User: My target is a Chloroflexota protein, a deazaflavin-dependent oxidoreductase of the nitroreductase family.

Target sequence: MTDEIGEQLAGWGIAVRIETRGRVSGRPVAVAVGFIEESDGSLLVAAGDPNAGWARNLEADPGCRVTVGDRSWDAVAEPLDGREAARAVTGLILRYGTPAERLGRGPAFRLHPAGDGEVESGHESGV

Starting minibinder, 63 residues: DVEDYFSNGEFDSSPPSAALVAARFLKNNGKKPTDEQKEFFRKVLKDYDLSEEIRKEIESVLQ

Folding the sequences together gives this model.
Amino acid sequence: MTDEIGEQLAGWGIAVRIETRGRVSGRPVAVAVGFIEESDGSLLVAAGDPNAGWARNLEADPGCRVTVGDRSWDAVAEPLDGREAARAVTGLILRYGTPAERLGRGPAFRLHPAGDGEVESGHESGV
Amino acid sequence: DVEDYFSNGEFDSSPPSAALVAARFLKNNGKKPTDEQKEFFRKVLKDYDLSEEIRKEIESVLQ
Repeated sequence: MTDEIGEQLAGWGIAVRIETRGRVSGRPVAVAVGFIEESDGSLLVAAGDPNAGWARNLEADPGCRVTVGDRSWDAVAEPLDGREAARAVTGLILRYGTPAERLGRGPAFRLHPAGDGEVESGHESGV
Repeated sequence: DVEDYFSNGEFDSSPPSAALVAARFLKNNGKKPTDEQKEFFRKVLKDYDLSEEIRKEIESVLQ
């Protein structure tokens, strides 16, 4: 019951739900975090803690499944460098009102859609 | 533990934390709550003993 609230925020499009692979167990681990949607369809996210489990999982296995509103897709995480990470953190603070001292101490990522677009490579060869 | 999602970058699954996040998001992005969101906010204000500051933040989006 109480665990459904993170999914509700994701269902409202306020948060992204990220399902990562547990780096030891191999089992799914889901969290809901703030995000910025980029014009190319990628999402920027940041951990507030270098030890955040979802961030460590993405470092070990960058594949994840993301949900925003009624849309879900597979994505691949790319760690952001310092300049892009700072931009992501600034945007998250502005979007969510997160205290600056609570964000930016952990890694940040760009979640690239792994996307159904590669279906077109097969279609191009045969169609 | 309303503060947990701030320290980890994760949204806590507790209703007060989710209400605070949603209220701040709506305010910061110039959005009005939907009827479903208003019902959720009213339920949190009724069912939880919130600090005055948090209560006022949530109430402000119901105006």

What is the site like?

Advisor: It spans a target strand around Ala32, helical residues including Ile5, Leu9, Trp12, Trp54 and Tyr96, and nearby loops. The binder meets it with a long loop and two helices. All structures and binding effects here are computed, and none is measured.

User: In the first trial, could S13T/F41L boost binding?

Advisor: Yes, it likely does, and this becomes the working design. Binder residue 13 trades the target's Asp3 for Ile5, which may suit threonine's extra methyl. Position 41 has no steady contact either way. The binder's Tyr5 also gains a hydrogen bond to the backbone of target Tyr96. Neither swap can be credited alone.

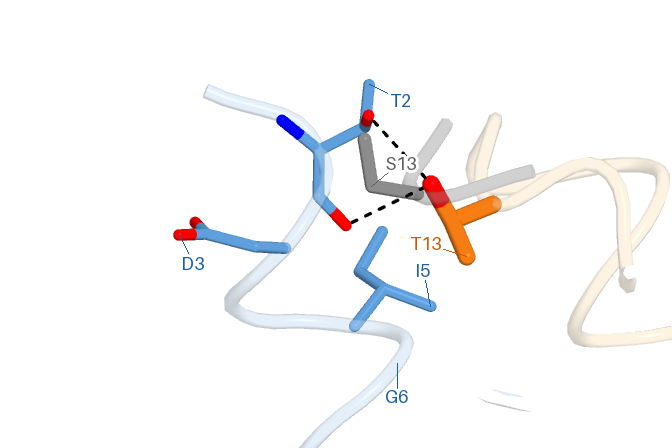
S13T near target Asp3 and Ile5, with the old side chain gray, the new one orange and target residues blue. Throughout, dashed lines are the polar contacts of just the one model drawn; some don't hold up in repeat predictions, and the text doesn't count them.

User: Determine whether binding rises after E3Q/A18Y.

Advisor: No, predicted binding falls sharply. Binder residue 3 only grazes the target before and after. Tyr18 presses against the target's Ile5, Gly6 and Leu9, where alanine made slight contact, but binder Tyr5 loses its hydrogen bond. The large ring may disturb the fit.

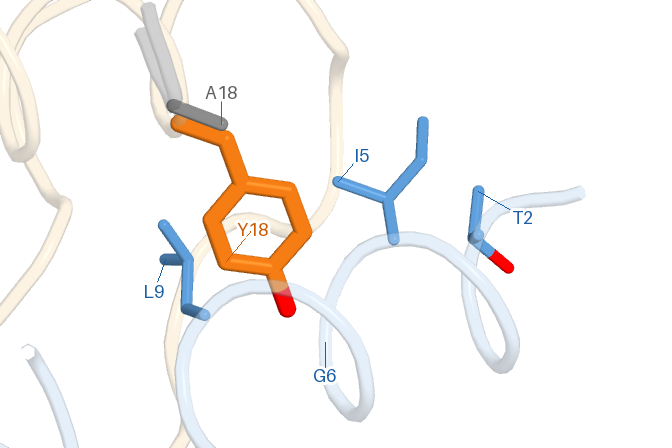
A18Y beside target Ile5, Gly6 and Leu9.

User: What does F11Q/F25V do to the strength of the complex?

Advisor: It is predicted to weaken it greatly, leaving no reliable pose. Binder Phe11 lies against the target's Leu9, Ala15, Val33, Gly34 and Tyr96, while Phe25 covers Ile14, Arg95 and Tyr96. Polar glutamine and small valine probably serve these largely nonpolar patches poorly.

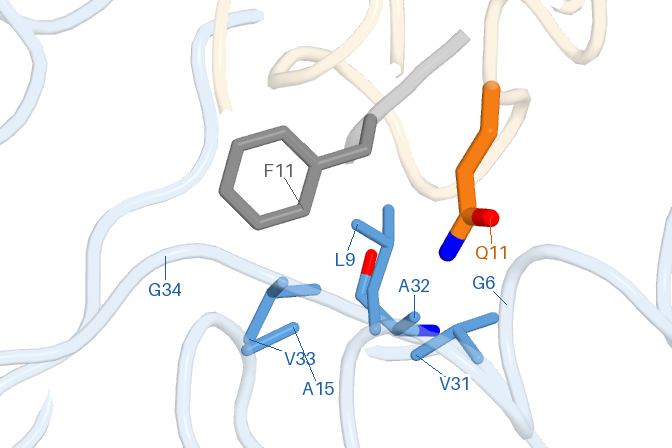
F11Q overlaid on the earlier pose, near target Leu9, Ala15 and Val33.

User: Could V21F/A22L/F25L/N28L improve affinity?

Advisor: No, it likely reduces it. Binder Leu25 keeps the phenylalanine's partners, Leu22 settles against target Trp12 and Ile14, and Leu28 against Tyr96. However, binder residues 5, 6 and 21 lose contacts with that tyrosine, which may outweigh the added packing.

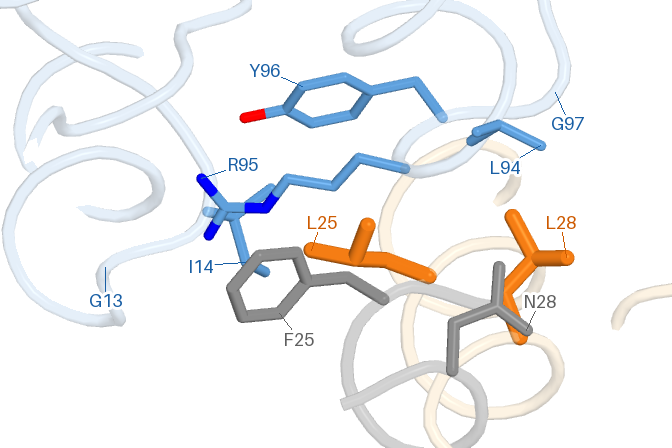
F25L and N28L near target Ile14, Arg95 and Tyr96.

User: Does binding rise after E3D/Y5N/F11D/R24K?

Advisor: No, it drops steeply in the prediction, and the binder cannot be placed with confidence. Asp11 brings charge to the binder's nonpolar contact with target Leu9 and Val33. The swaps also replace binder Tyr5 and Arg24, which hydrogen-bond to the target backbone at Tyr96 and Gly97, so several causes are plausible.

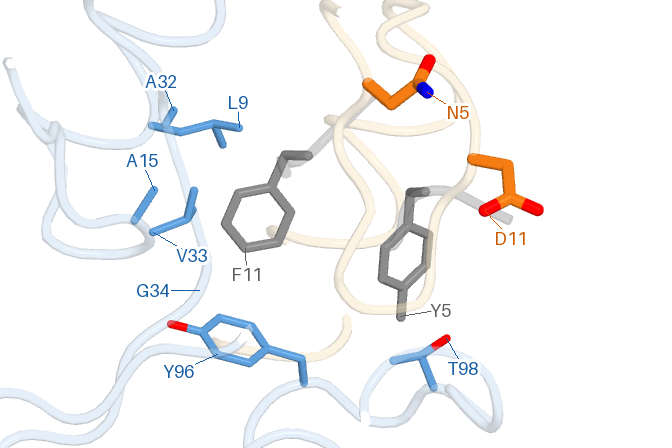
F11D and Y5N overlaid on the earlier pose, near target Leu9, Val33 and Tyr96.

User: How does A22P/E36D affect the complex?

Advisor: It weakens the modelled complex. The binder's shorter Asp36 keeps glutamate's hydrogen bond to target Trp12 but loses the packing. Pro22 gains contact with the target's Leu9 and Trp12, yet proline lacks a backbone NH and may strain the binder's first helix.

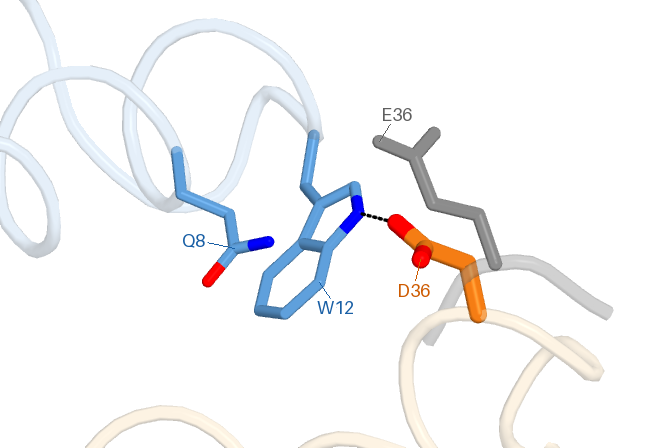
E36D beside target Gln8 and Trp12.

User: Could R24I/Q37L boost binding?

Advisor: No, it likely lowers it. Binder Ile24 rests on target Tyr96 but cannot make arginine's hydrogen bond to the Gly97 backbone. Leu37 meets target Trp12 as glutamine does, while binder Glu36 loses its hydrogen bond there. Those polar losses may explain the decline.

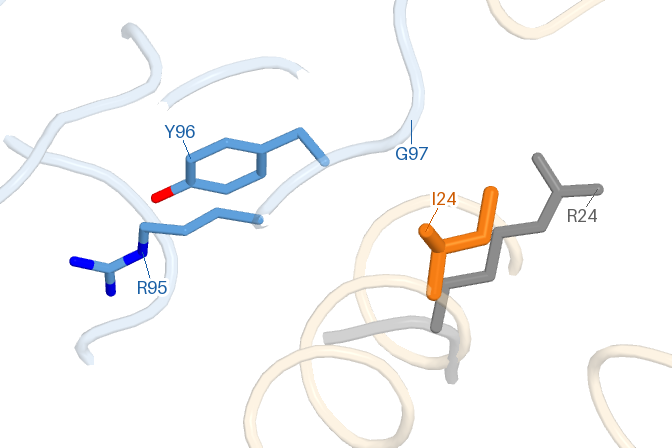
R24I near target Arg95, Tyr96 and Gly97.

User: Determine whether binding rises after F11V/V21L.

Advisor: Yes, predicted binding rises, and both swaps join the working design. Binder Val11 gives up the target's Ala15, Gly34 and Tyr96 but packs against Leu9, Ala32 and Val33, keeping the backbone hydrogen bond to Ala32. Valine favors extended backbones, which may suit this pairing with a strand. Binder Leu21 retains the contact with target Tyr96.

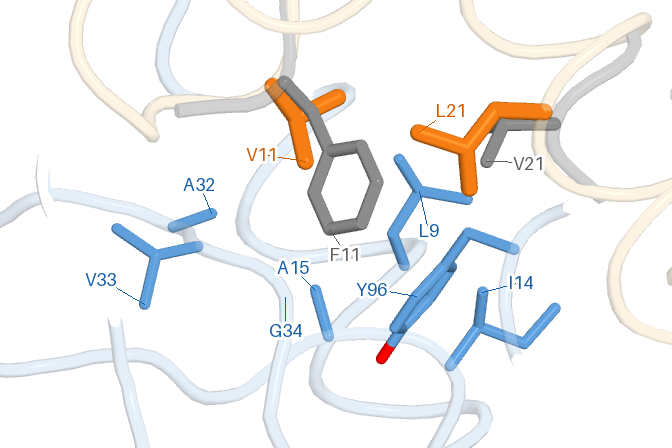
F11V and V21L near target Leu9, Ala32, Val33 and Tyr96.

User: What does G9N/N28E do to the complex?

Advisor: It is expected to weaken it greatly. Binder Gly9 sits close to the target's Val33, Gly34 and Trp54, perhaps leaving little room for a side chain. Asn9 hydrogen-bonds to the target's Ala32 backbone, but the pose shifts and binder Tyr5 and Phe6 lose contacts with target Tyr96. Binder Glu28 also forfeits asparagine's hydrogen bond to the target's Leu94 backbone.

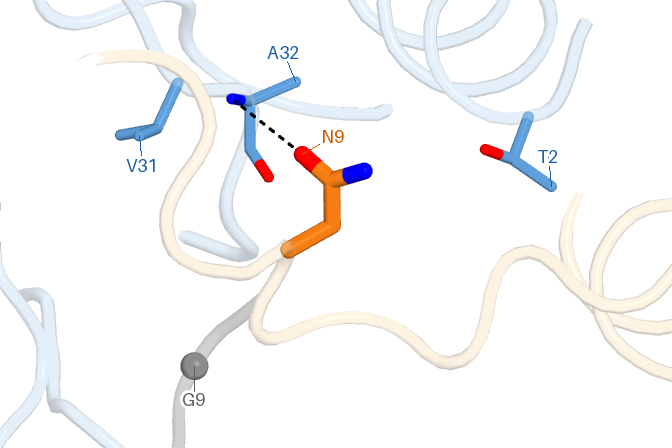
G9N near target Val31 and Ala32, with the old binder overlaid on the new pose.

User: Could N28D/Q37L raise affinity?

Advisor: No, it likely cuts it sharply, and no dependable pose emerges. Unlike asparagine, binder Asp28 has no side-chain donor to offer the backbone carbonyl of target Leu94, and its charge may be unwelcome. Leu37 also changes a contact with target Trp12, so the cause stays uncertain.

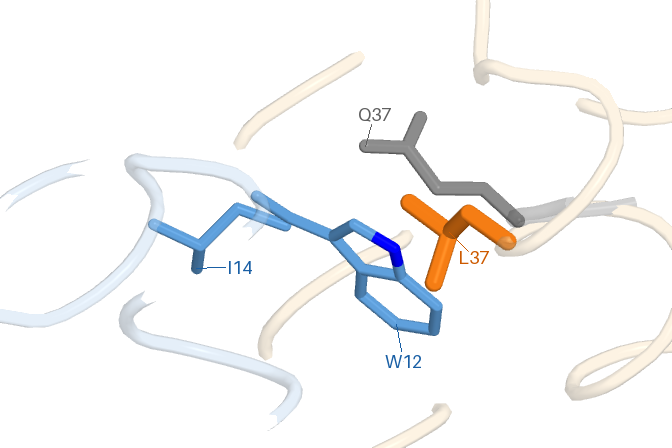
Q37L overlaid on the earlier pose, near target Trp12 and Ile14.

User: Does binding rise after N28I/E36D?

Advisor: Yes, it rises in the prediction, making this the working design. Binder Ile28 exchanges the hydrogen bond to target Leu94 for packing against Arg95 and Tyr96, suggesting that nonpolar contact can serve here. Binder Asp36 still lies against target Trp12, without glutamate's hydrogen bond. E36D also appears in a losing trial, so Ile28 is a plausible but unproven source of the gain.

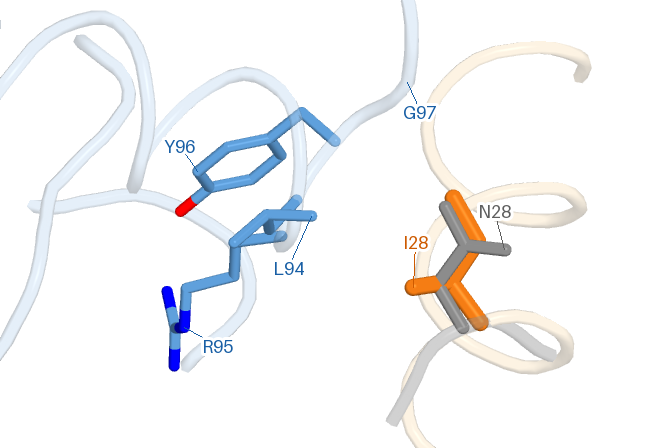
N28I beside target Leu94, Arg95 and Tyr96.

User: What does F6I/N8I do to the strength of the complex?

Advisor: It greatly weakens the modelled complex. Binder Phe6 contacts the target's Tyr96, Ala100, Arg102 and Leu103, whereas Ile6 merely brushes Thr98. Ile8 trades a backbone hydrogen bond with target Trp54 for one with Gly34 and packs against Tyr96 and Leu103. Binder Tyr5 loses its hydrogen bond, and the loop seems to rearrange at a cost.

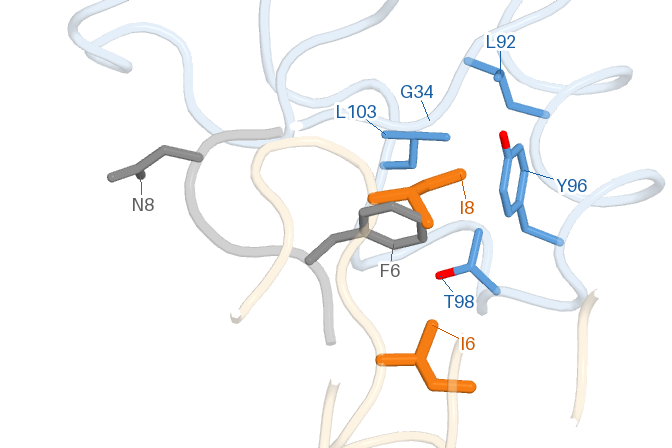
N8I and F6I near target Gly34, Tyr96 and Leu103, with the old binder overlaid on the new pose.

User: Could D1S/D12S/Y48E/S60A boost binding?

Advisor: Yes, it likely does, and all four enter the working design. None of these binder positions holds a steady target contact before or after. Ser12 just skims target Ile5, and binder Thr13 stops packing there. The contacts do not explain the gain.

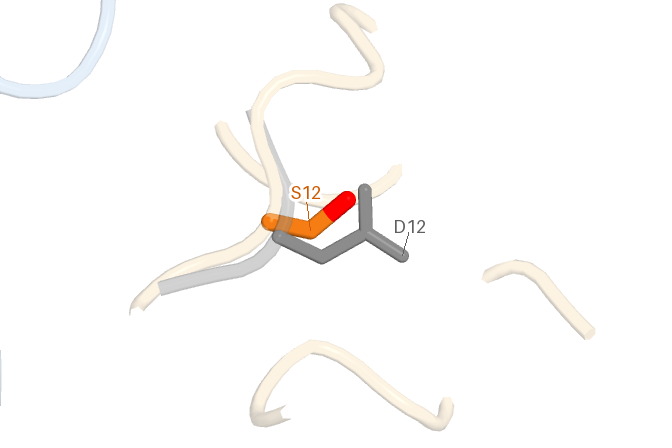
D12S, with no target residue close enough to be drawn.

User: Determine whether binding rises after A22R/I28E.

Advisor: No, predicted binding plunges, with no trustworthy pose. Binder Ala22 sits near the target's Leu9 and Ile14, and Ile28 packs against Tyr96. Both swaps bring long, charged side chains to largely nonpolar surroundings, probably a poor match.

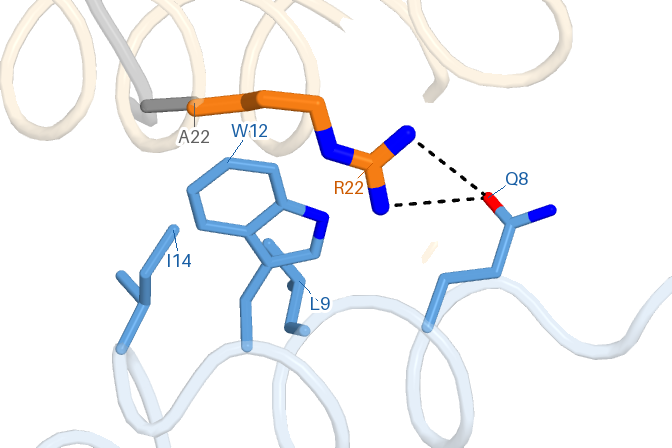
A22R near target Leu9, Trp12 and Ile14.

User: How does Y5V/E10M affect the complex?

Advisor: It is predicted to weaken it severely. Binder Met10 keeps glutamate's contacts with target Val31 and Trp54 and adds Met1. Val5, however, only grazes target Thr98, losing tyrosine's hydrogen bond to the Tyr96 backbone and its packing against Pro99. That loss seems the likelier cause.

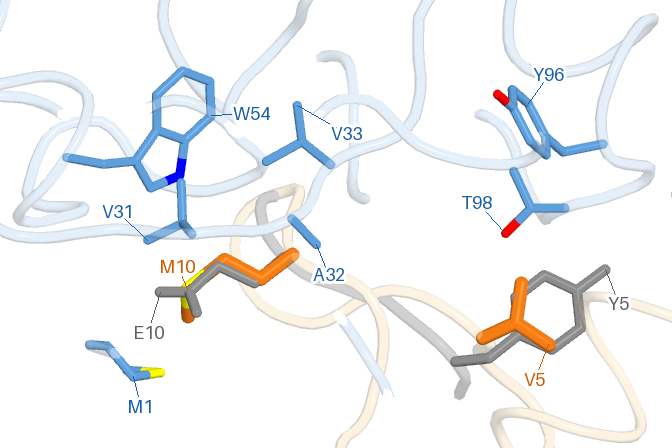
E10M and Y5V near target Val31, Trp54, Tyr96 and Thr98.

User: Could Y5W/P15R/R24H/F40V improve binding?

Advisor: No, it likely reduces it greatly, and the binder's placement becomes unreliable. The swaps replace the binder's hydrogen-bonding Tyr5, Pro15 against target Ile5, Phe40 against target Trp12, and the lightly touching Arg24. Valine offers an indole much less surface than phenylalanine does, but no single swap can be blamed.

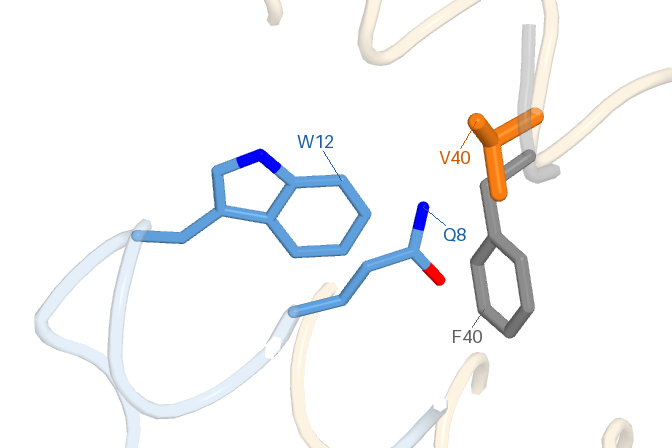
F40V overlaid on the earlier pose, near target Gln8 and Trp12.

User: Which design is best overall?

Advisor: The working design carrying D1S/F11V/D12S/S13T/V21L/N28I/E36D/F41L/Y48E/S60A. It is predicted to bind far better than the start, with a confidently modelled interface.

Final sequence: SVEDYFSNGEVSTSPPSAALLAARFLKINGKKPTDDQKEFLRKVLKDEDLSEEIRKEIEAVLQ

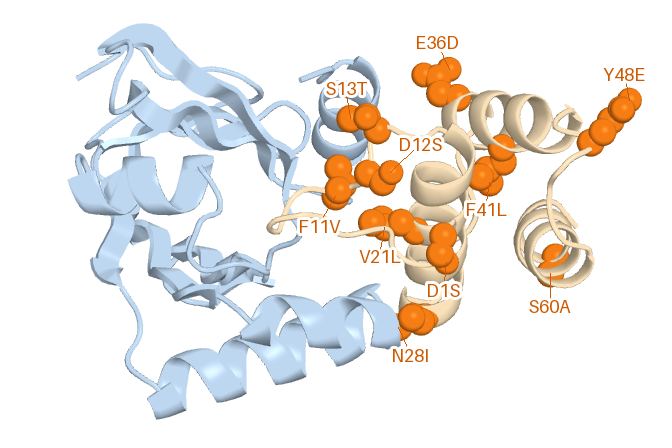
The final complex, with the target pale blue, the binder pale orange and side chains that differ from the start as orange spheres.

User: What does this target want from a binder?

Advisor: The predictions favor surrounding the target's Tyr96 with the binder's aromatic Tyr5, Phe6 and Phe25 and aliphatic Leu21 and Ile28. Binder Tyr5 and Asn29 add hydrogen bonds to the target backbone at Tyr96 and Arg95, and Asp4 forms a salt bridge with target Arg102.

Along the target strand, they favor glycine at binder position 9 and a nonpolar residue such as valine at 11, whose backbone pairs with Ala32. Binder Asn8 and Glu10 meet target Trp54, Pro15 covers target Ile5, and Asp36, Gln37 and Phe40 pack around target Trp12.

They disfavor designs with polar residues at binder position 11, acidic ones at 28, larger side chains at 9, 18 or 22, or replacements for Tyr5, Phe6 or Arg24. Every trial combines swaps, so these preferences remain inferences.